Client: The target is a DHH family phosphoesterase from Haloarcula sp. Atlit-7R.

Target sequence: MASATGVLRSHGYRAGDLFVSFSEVGAHEGTTATRLRSAGVDLAVICSKQGDKIRVTARASDQMAQQVSLGATLLPTLADEFGGDGGGHDTAGSATVTGADIDSLIDAVLEILRVELGMTFSEVSC

Starting minibinder sequence: SSEEEFKELKELAAELEAAGFNDEELIDEYLDLAAELFSEAVREGNSELLEKLFQSIKKLAEAADKYGNEEIVEFFEIMAVPYVFEKAKIEERQ

The two are predicted to dock like this:
């Protein structure tokens, strides 16, 4: 199967009934995030490497966005932490960041969620 | 019904393979229906449909890989994580 390296392109985390997905893709970031949301993911975070920068595309369920707005909280906080720009709407937005890699972005998002929700997310094993 | 939609999904998969994965509109149609069926199976607690759907997507991704189509392969890889999560959740309730 396509995961020849033994490392998945996608990581999942849960806290209670909330599920968060992080994925790295080469293209179609918005469409991919929307499909994950349709499949029931509460926060879909799609990362795409753009030279020295990472473009972060995010979509959230209404439940998630009511507690952590993407445009007001999540994406601007990432941009402040790593350098760059980020924003959008409560349930849909993007950021471009310069000082991060994928792993540091995952850690930062999970920490923001822990602070804002009071919940600790645990990785889902595949 | 979700059974009829699953039959439609398999027909789309056959069309995609017959066209060599070159029809972007048909790819979008397939992926959108697959995501919707996934959500329906989860909402209904239908682990049998969820597993059949996942295996059908996996089979198409294997064929798409031979043709060099990355979008369908990426979709399958991305869906593997929510699949494991949702299937386990359904089975815990049963």
């Amino acid at each position: 199967m396509a995961s020849a390296t033994g490392v998945l392109r996608s990581h999942g985390y849960r806290a209670g009934d909330l599920f968060v997905s992080f994925s790295e893709v080469g293209a179609h970031e918005g469409t991919t995030a929307t499909r994950l949301r349709s499949a029931g993911v509460d926060l879909a975070v799609i990362c795409s490497k753009q030279g020295d920068k990472i473009r972060v595309t995010a979509r959230a369920s209404d439940q998630m966005a009511q507690q952590v707005s993407l445009g007001a909280t999540l994406l601007p906080t990432l941009a402040d932490e790593f350098g760059g720009d980020g924003g959008g709407h409560d349930t849909a937005g993007s950021a471009t960041v310069t000082g991060a890699d994928i792993d540091s972005l995952i850690d930062a998002v999970l920490e923001i969620l822990r602070v804002e929700l009071g919940m600790t997310f645990s990785e889902v094993s595949c | 019904s979700s059974e009829e939609e699953f039959k439609e999904l398999k027909e789309l998969a056959a069309e995609l393979e017959a066209a060599g994965f070159n029809d972007e509109e048909l790819i979008d149609e397939y992926l959108d229906l697959a995501a919707e069926l996934f959500s329906e199976a989860v909402r209904e607690g239908n682990s049998e449909l969820l597993e059949k759907l996942f295996q059908s997507i996996k089979k198409l991704a294997e064929a798409a890989d031979k043709y060099g189509n990355e979008e369908i392969v990426e979709f399958f890889e991305i869906m593997a994580v929510p699949y494991v999560f949702e299937k386990a959740k359904i089975e815990e309730r049963q």

Consultant: Every structure and effect described here comes from a computer prediction, not a measurement.

Client: The first trial is Pro82Gln, in the binder's fourth helix, where proline rests against the target's Phe19 and Val41. Does it bring about stronger binding?

Consultant: No, predicted binding about matches the starting design, which remains the current lead. Glutamine keeps Phe19, loses Val41 and hydrogen-bonds to the backbone of the target's Ala39. The polar gain may offset the lost packing.

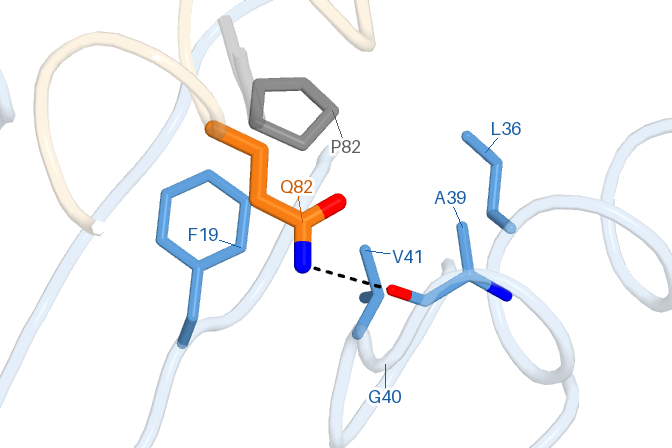
Pro82Gln near target Phe19, Ala39 and Val41, with the old side chain gray, the new one orange and target residues blue. Dashes in these pictures mark polar contacts in a single prediction; the text counts only contacts that most of the models share.

Client: Next door, the binder's Val81 touches the target's Ser10, Phe19 and Cys126. What's the verdict on Val81Pro?

Consultant: Favorable: predicted binding is far stronger, and this becomes the current lead. Proline sits against the target's Ser10, His11 and Cys126, while the binder's Val84 gains target Val124 and its Phe85 gains target Asp17. Proline often bends a helix, which may seat this stretch better.

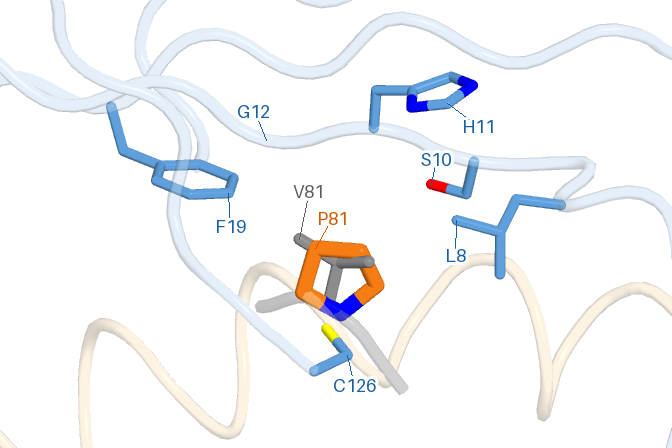
Val81Pro with target Ser10, His11, Phe19 and Cys126.

Client: Earlier in that helix, Glu71 forms a salt bridge with the target's Arg35. How does Glu71Gln stack up against the current lead?

Consultant: Ahead of it in the prediction, so the substitution is carried forward. Glutamine gives up the bridge and lies against the target's His28. The binder's Asp28 and Asp32 also pair with Arg35, so another negative charge there may be dispensable.

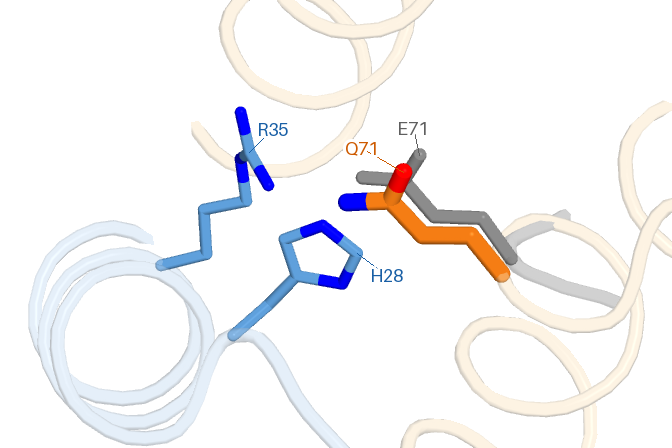
Glu71Gln with target His28 and Arg35.

Client: In the binder's second helix, Ser39 touches the target's Ala39. Would you expect Ser39Ala to help engagement?

Consultant: No, predicted engagement seems unaffected, and serine stays. Alanine makes the same contact, which suggests that the hydroxyl adds little.

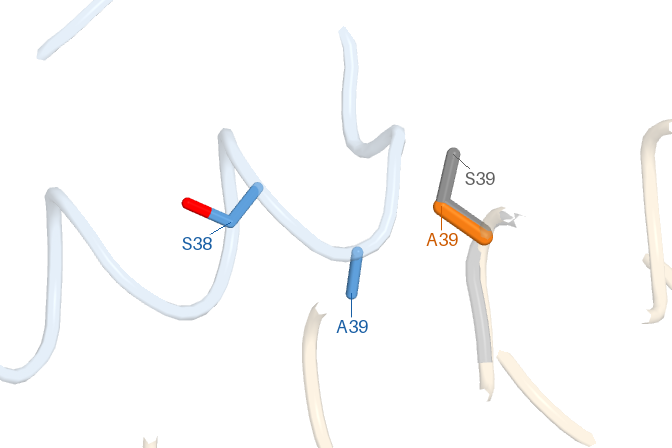
Ser39Ala with target Ser38 and Ala39.

Client: One turn back, the binder's Ala35 lies against the target's Arg35. How would you describe the impact of Ala35Ser?

Consultant: Strongly negative, by the prediction. Serine still touches Arg35, but the binder's Phe85 loses the target's Val124. Perhaps a hydroxyl is poorly accommodated in a snug spot, and serine also favors a helix less than alanine does.

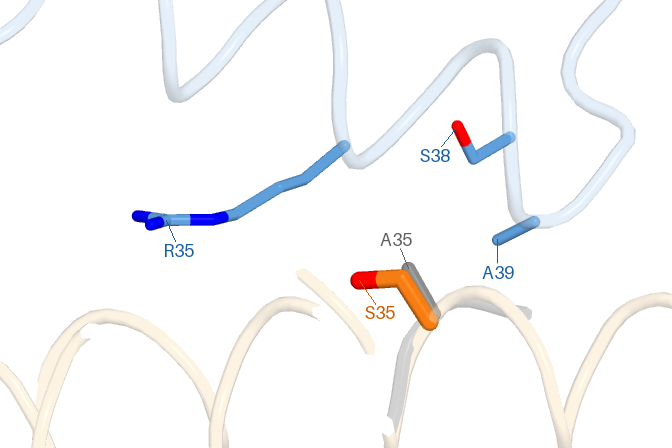
Ala35Ser with target Arg35, Ser38 and Ala39.

Client: Ala88, in the fourth helix, has no steady contact with the target. What happens when the binder carries Ala88Gln?

Consultant: Predicted binding stays about level, so the current lead stands. Glutamine hydrogen-bonds to the target's Arg14, but at an exposed edge such a bond may do little more than replace one with water.

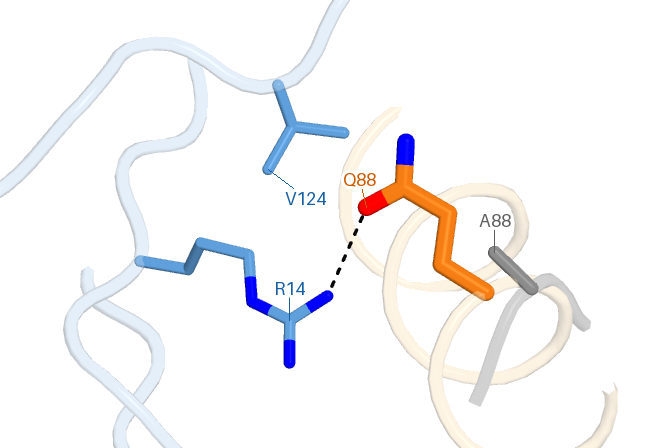
Ala88Gln with target Arg14 and Val124.

Client: The binder's Glu92 has a salt bridge to that same Arg14. Does Glu92Lys strengthen binding?

Consultant: No, the modelled result is much the same, and glutamate stays. Lysine finds no lasting partner on the target, so the bridge appears to contribute little.

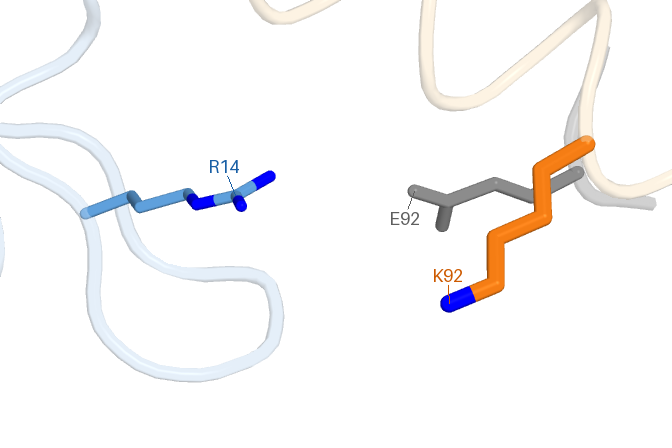
Glu92Lys with target Arg14.

Client: Back at the binder's position 81, proline touches the target's Ser10, His11 and Cys126. What's the verdict on Pro81Tyr?

Consultant: Unfavorable: weaker binding is predicted. Tyrosine keeps those partners, adds the target's Gly12 and Phe19, and hydrogen-bonds to the Ser10 backbone. Yet the binder's Val84 and Phe85 lose target Cys126 and Val124, respectively. Proline's shape probably positions its neighbors better than either valine or tyrosine does.

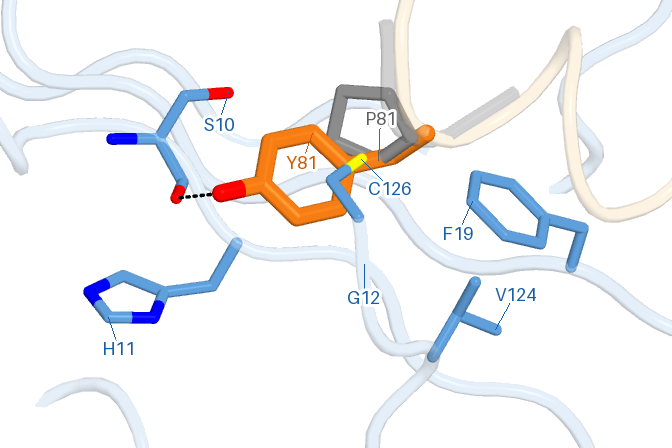
Pro81Tyr with target Ser10, His11, Gly12, Phe19 and Cys126.

Client: A turn further on, Phe85 sits among the target's Arg14, Asp17, Phe19 and Val124. How does Phe85Gln compare with the current lead?

Consultant: It is predicted to fall far behind. Glutamine loses Asp17 and still reaches the others, but a flexible, polar side chain presumably cannot match an aromatic ring against Phe19, Val124 and the hydrocarbon stem of Arg14.

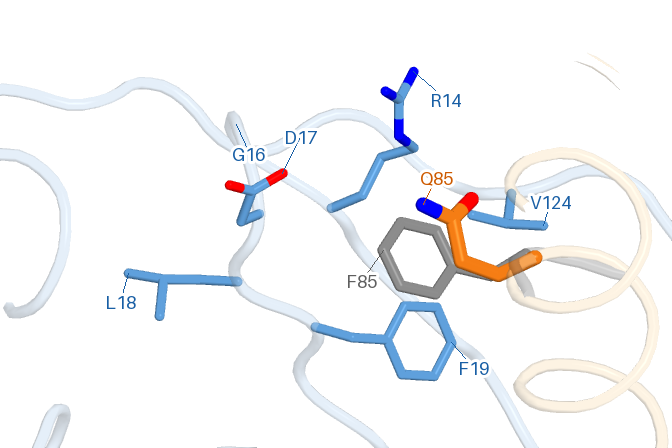
Phe85Gln with target Arg14, Asp17, Phe19 and Val124.

Client: Take the binder's Ala35 again, against the target's Arg35. Would you expect Ala35Arg to help?

Consultant: No, it is expected to hinder engagement severely. The prediction cannot place this variant reliably on the target, so its contacts are unknown. Crowding and repulsion between the arginines are plausible. Together with the serine result, this points to a need for something small and nonpolar.

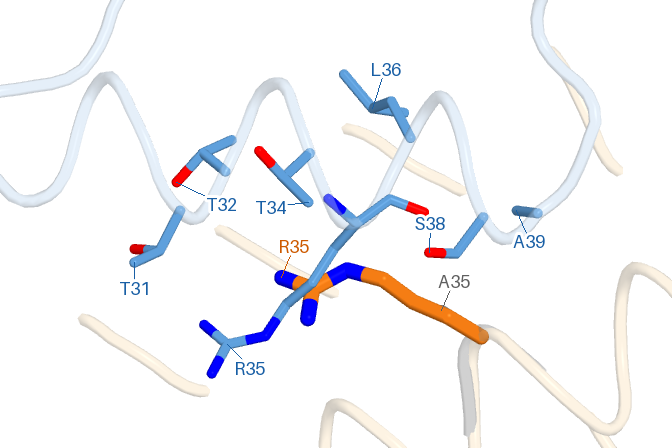
Ala35Arg laid onto the earlier design's pose, with target Thr31, Arg35, Ser38 and Ala39.

Client: Glu25, in the binder's second helix, makes no consistent target contact. What is the impact of Glu25Lys?

Consultant: Negligible, the prediction suggests, and it is not kept. Lysine also stays clear of the target, so the charge here probably matters little.

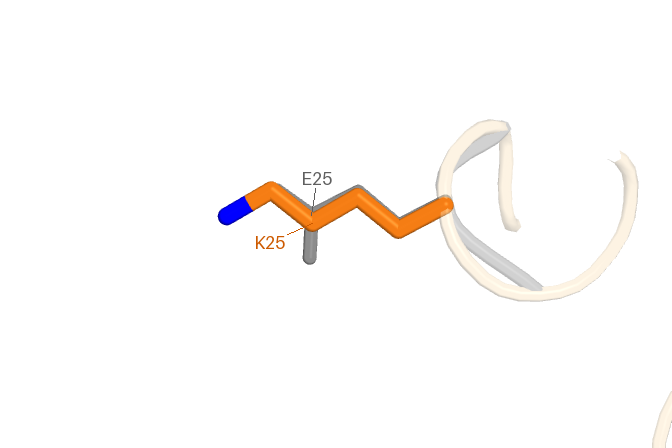
Glu25Lys, with no target residue close enough to be drawn.

Client: Further along that helix, Phe38 rests on the target's Ala39. What happens with Phe38Leu?

Consultant: Predicted binding deteriorates sharply. Leucine has no stable hold on the target, and the binder's Ser39 and Met79 also lose target Ala39. The smaller side chain may leave a gap that unsettles the whole patch.

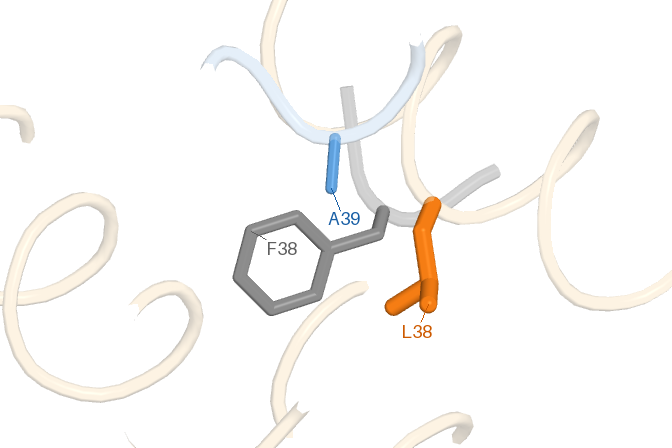
Phe38Leu with target Ala39.

Client: Does Phe38Trp, at that same contact with the target's Ala39, bring stronger binding?

Consultant: No, binding is predicted to weaken greatly. Tryptophan touches Ala39, but the binder's Ser39 loses it, and its Phe85 loses target Val124. Since smaller and larger replacements both cost so much, the site seems to fit phenylalanine closely.

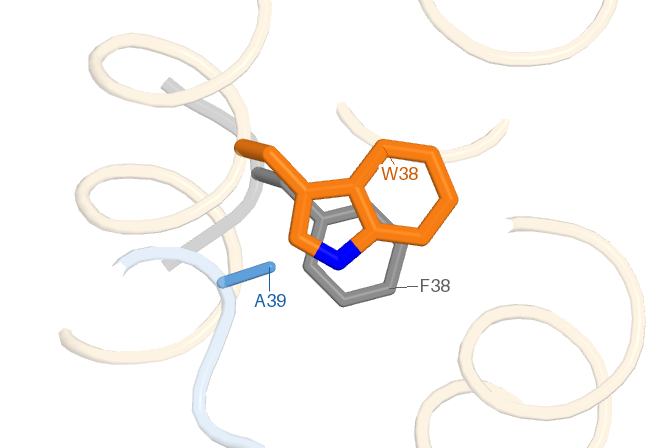
Phe38Trp with target Ala39.

Client: Leu31, also in the second helix, lies against the target's Arg35. What's the verdict on Leu31Phe?

Consultant: Unfavorable, with far weaker predicted binding. The ring still meets Arg35, but the binder's Ser39 and Met79 lose target Ala39, and its Phe85 loses target Val124. A differently shaped side chain here may shift how the binder sits.

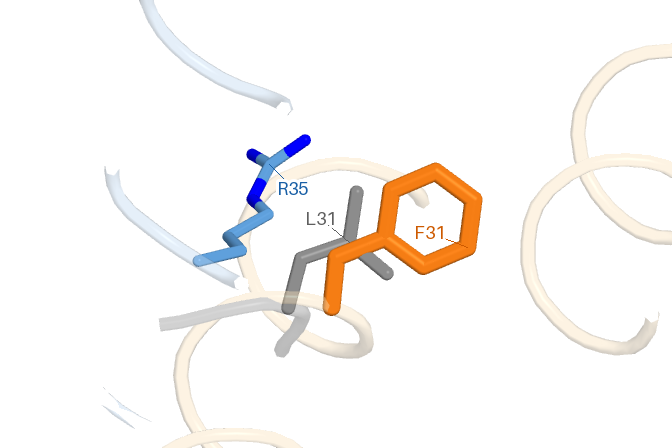
Leu31Phe with target Arg35.

Client: In the fourth helix, Ile78 contacts the target's Ser23 and Leu36. How does Ile78Ala stack up?

Consultant: Ahead in predicted binding, making it the current lead. Alanine keeps Leu36, loses Ser23 and forms a hydrogen bond from its backbone to the target's Ser10. The binder's Glu74 now bonds to the target's Gly26 backbone, its Phe75 meets target Arg35, and its Glu62 meets target Met1. Less bulk probably lets the helix settle closer.

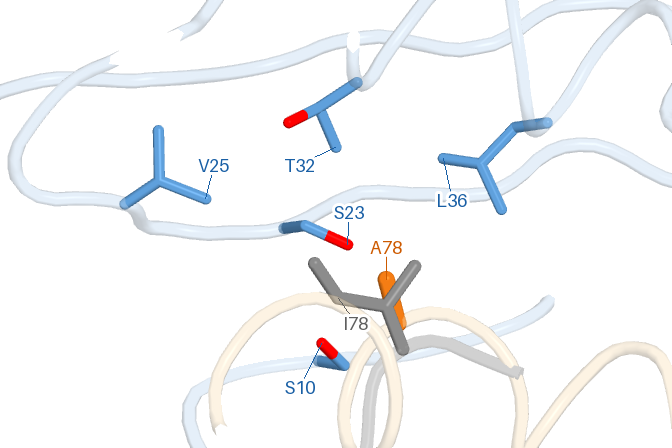
Ile78Ala with target Ser10, Ser23 and Leu36.

Client: Returning to the binder's Leu31, against the target's Arg35, would you expect Leu31Ile to help?

Consultant: No, it should hinder engagement greatly, according to the prediction. Isoleucine still touches Arg35, but the binder's Phe75 loses that residue, its Ser39 loses target Ala39, and the bond from its Ala78 to target Ser10 disappears. Isoleucine is leucine's size but branches nearer the backbone, so, as with phenylalanine, shape is the likely issue.

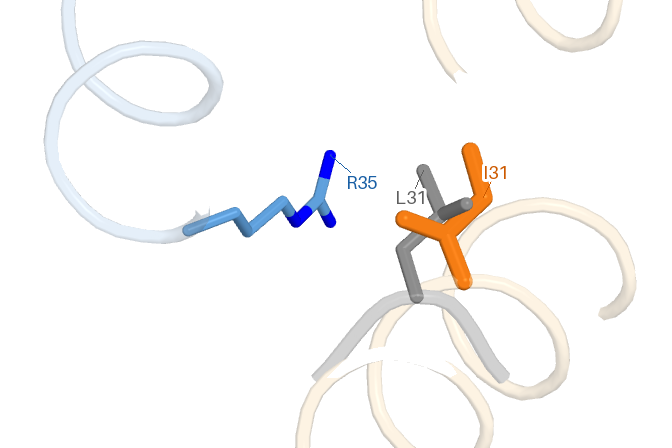
Leu31Ile with target Arg35.

Client: Ala61, in the binder's third helix, only grazes the target's Met1. How would you describe the impact of Ala61Gly?

Consultant: Negative, as modelled. Glycine has no steady target contact, and the binder's Glu62 and Phe76 both lose Met1. Glycine may loosen the helix and disturb those neighbors.

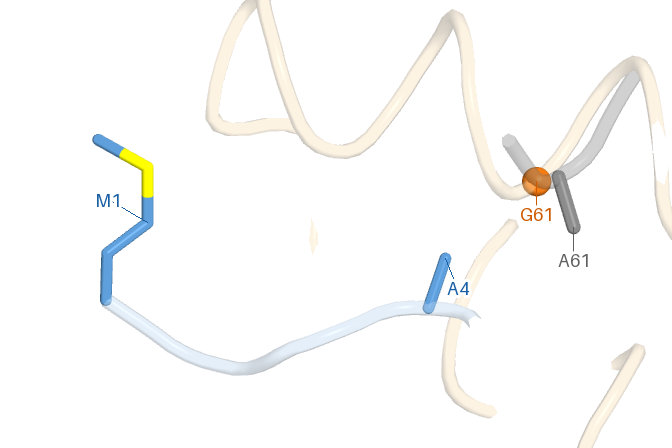
Ala61Gly with target Met1 and Ala4.

Client: Which design comes out best overall?

Consultant: The one carrying Val81Pro, Glu71Gln and Ile78Ala. It is predicted to bind far better than the start, with a confidently modelled interface.

Its sequence is: SSEEEFKELKELAAELEAAGFNDEELIDEYLDLAAELFSEAVREGNSELLEKLFQSIKKLAEAADKYGNEQIVEFFEAMAPPYVFEKAKIEERQ

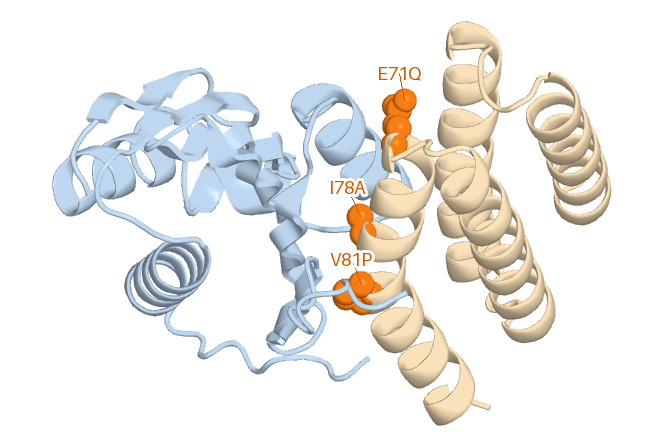
The whole final complex, with the target pale blue, the binder pale orange and side chains that differ from the start as orange spheres.

Client: What does this target want from a binder?

Consultant: The predictions favor closely fitted packing from two helices. On the binder's second helix, that means leucine at 31 and alanine at 35 against the target's Arg35, and phenylalanine at 38 against the target's Ala39. The binder's Asp28 and Asp32 form salt bridges to Arg35, though neither is varied in these trials.

On the fourth helix, the predictions favor neutral glutamine at 71 by the target's His28, a small alanine at 78 over its Leu36, proline at 81 by its Ser10 and His11, and an aromatic ring at 85 against its Arg14 and Phe19. The binder's positions 25, 39, 82, 88 and 92 tolerate the substitutions tried, without a clear gain.

The predictions argue against reshaping the binder's Leu31 or Phe38, putting polar side chains at 35 or 85, adding bulk at 78 or 81, and placing glycine at 61. Here, the fit of the helices appears to count for more than an extra hydrogen bond or salt bridge at the edge.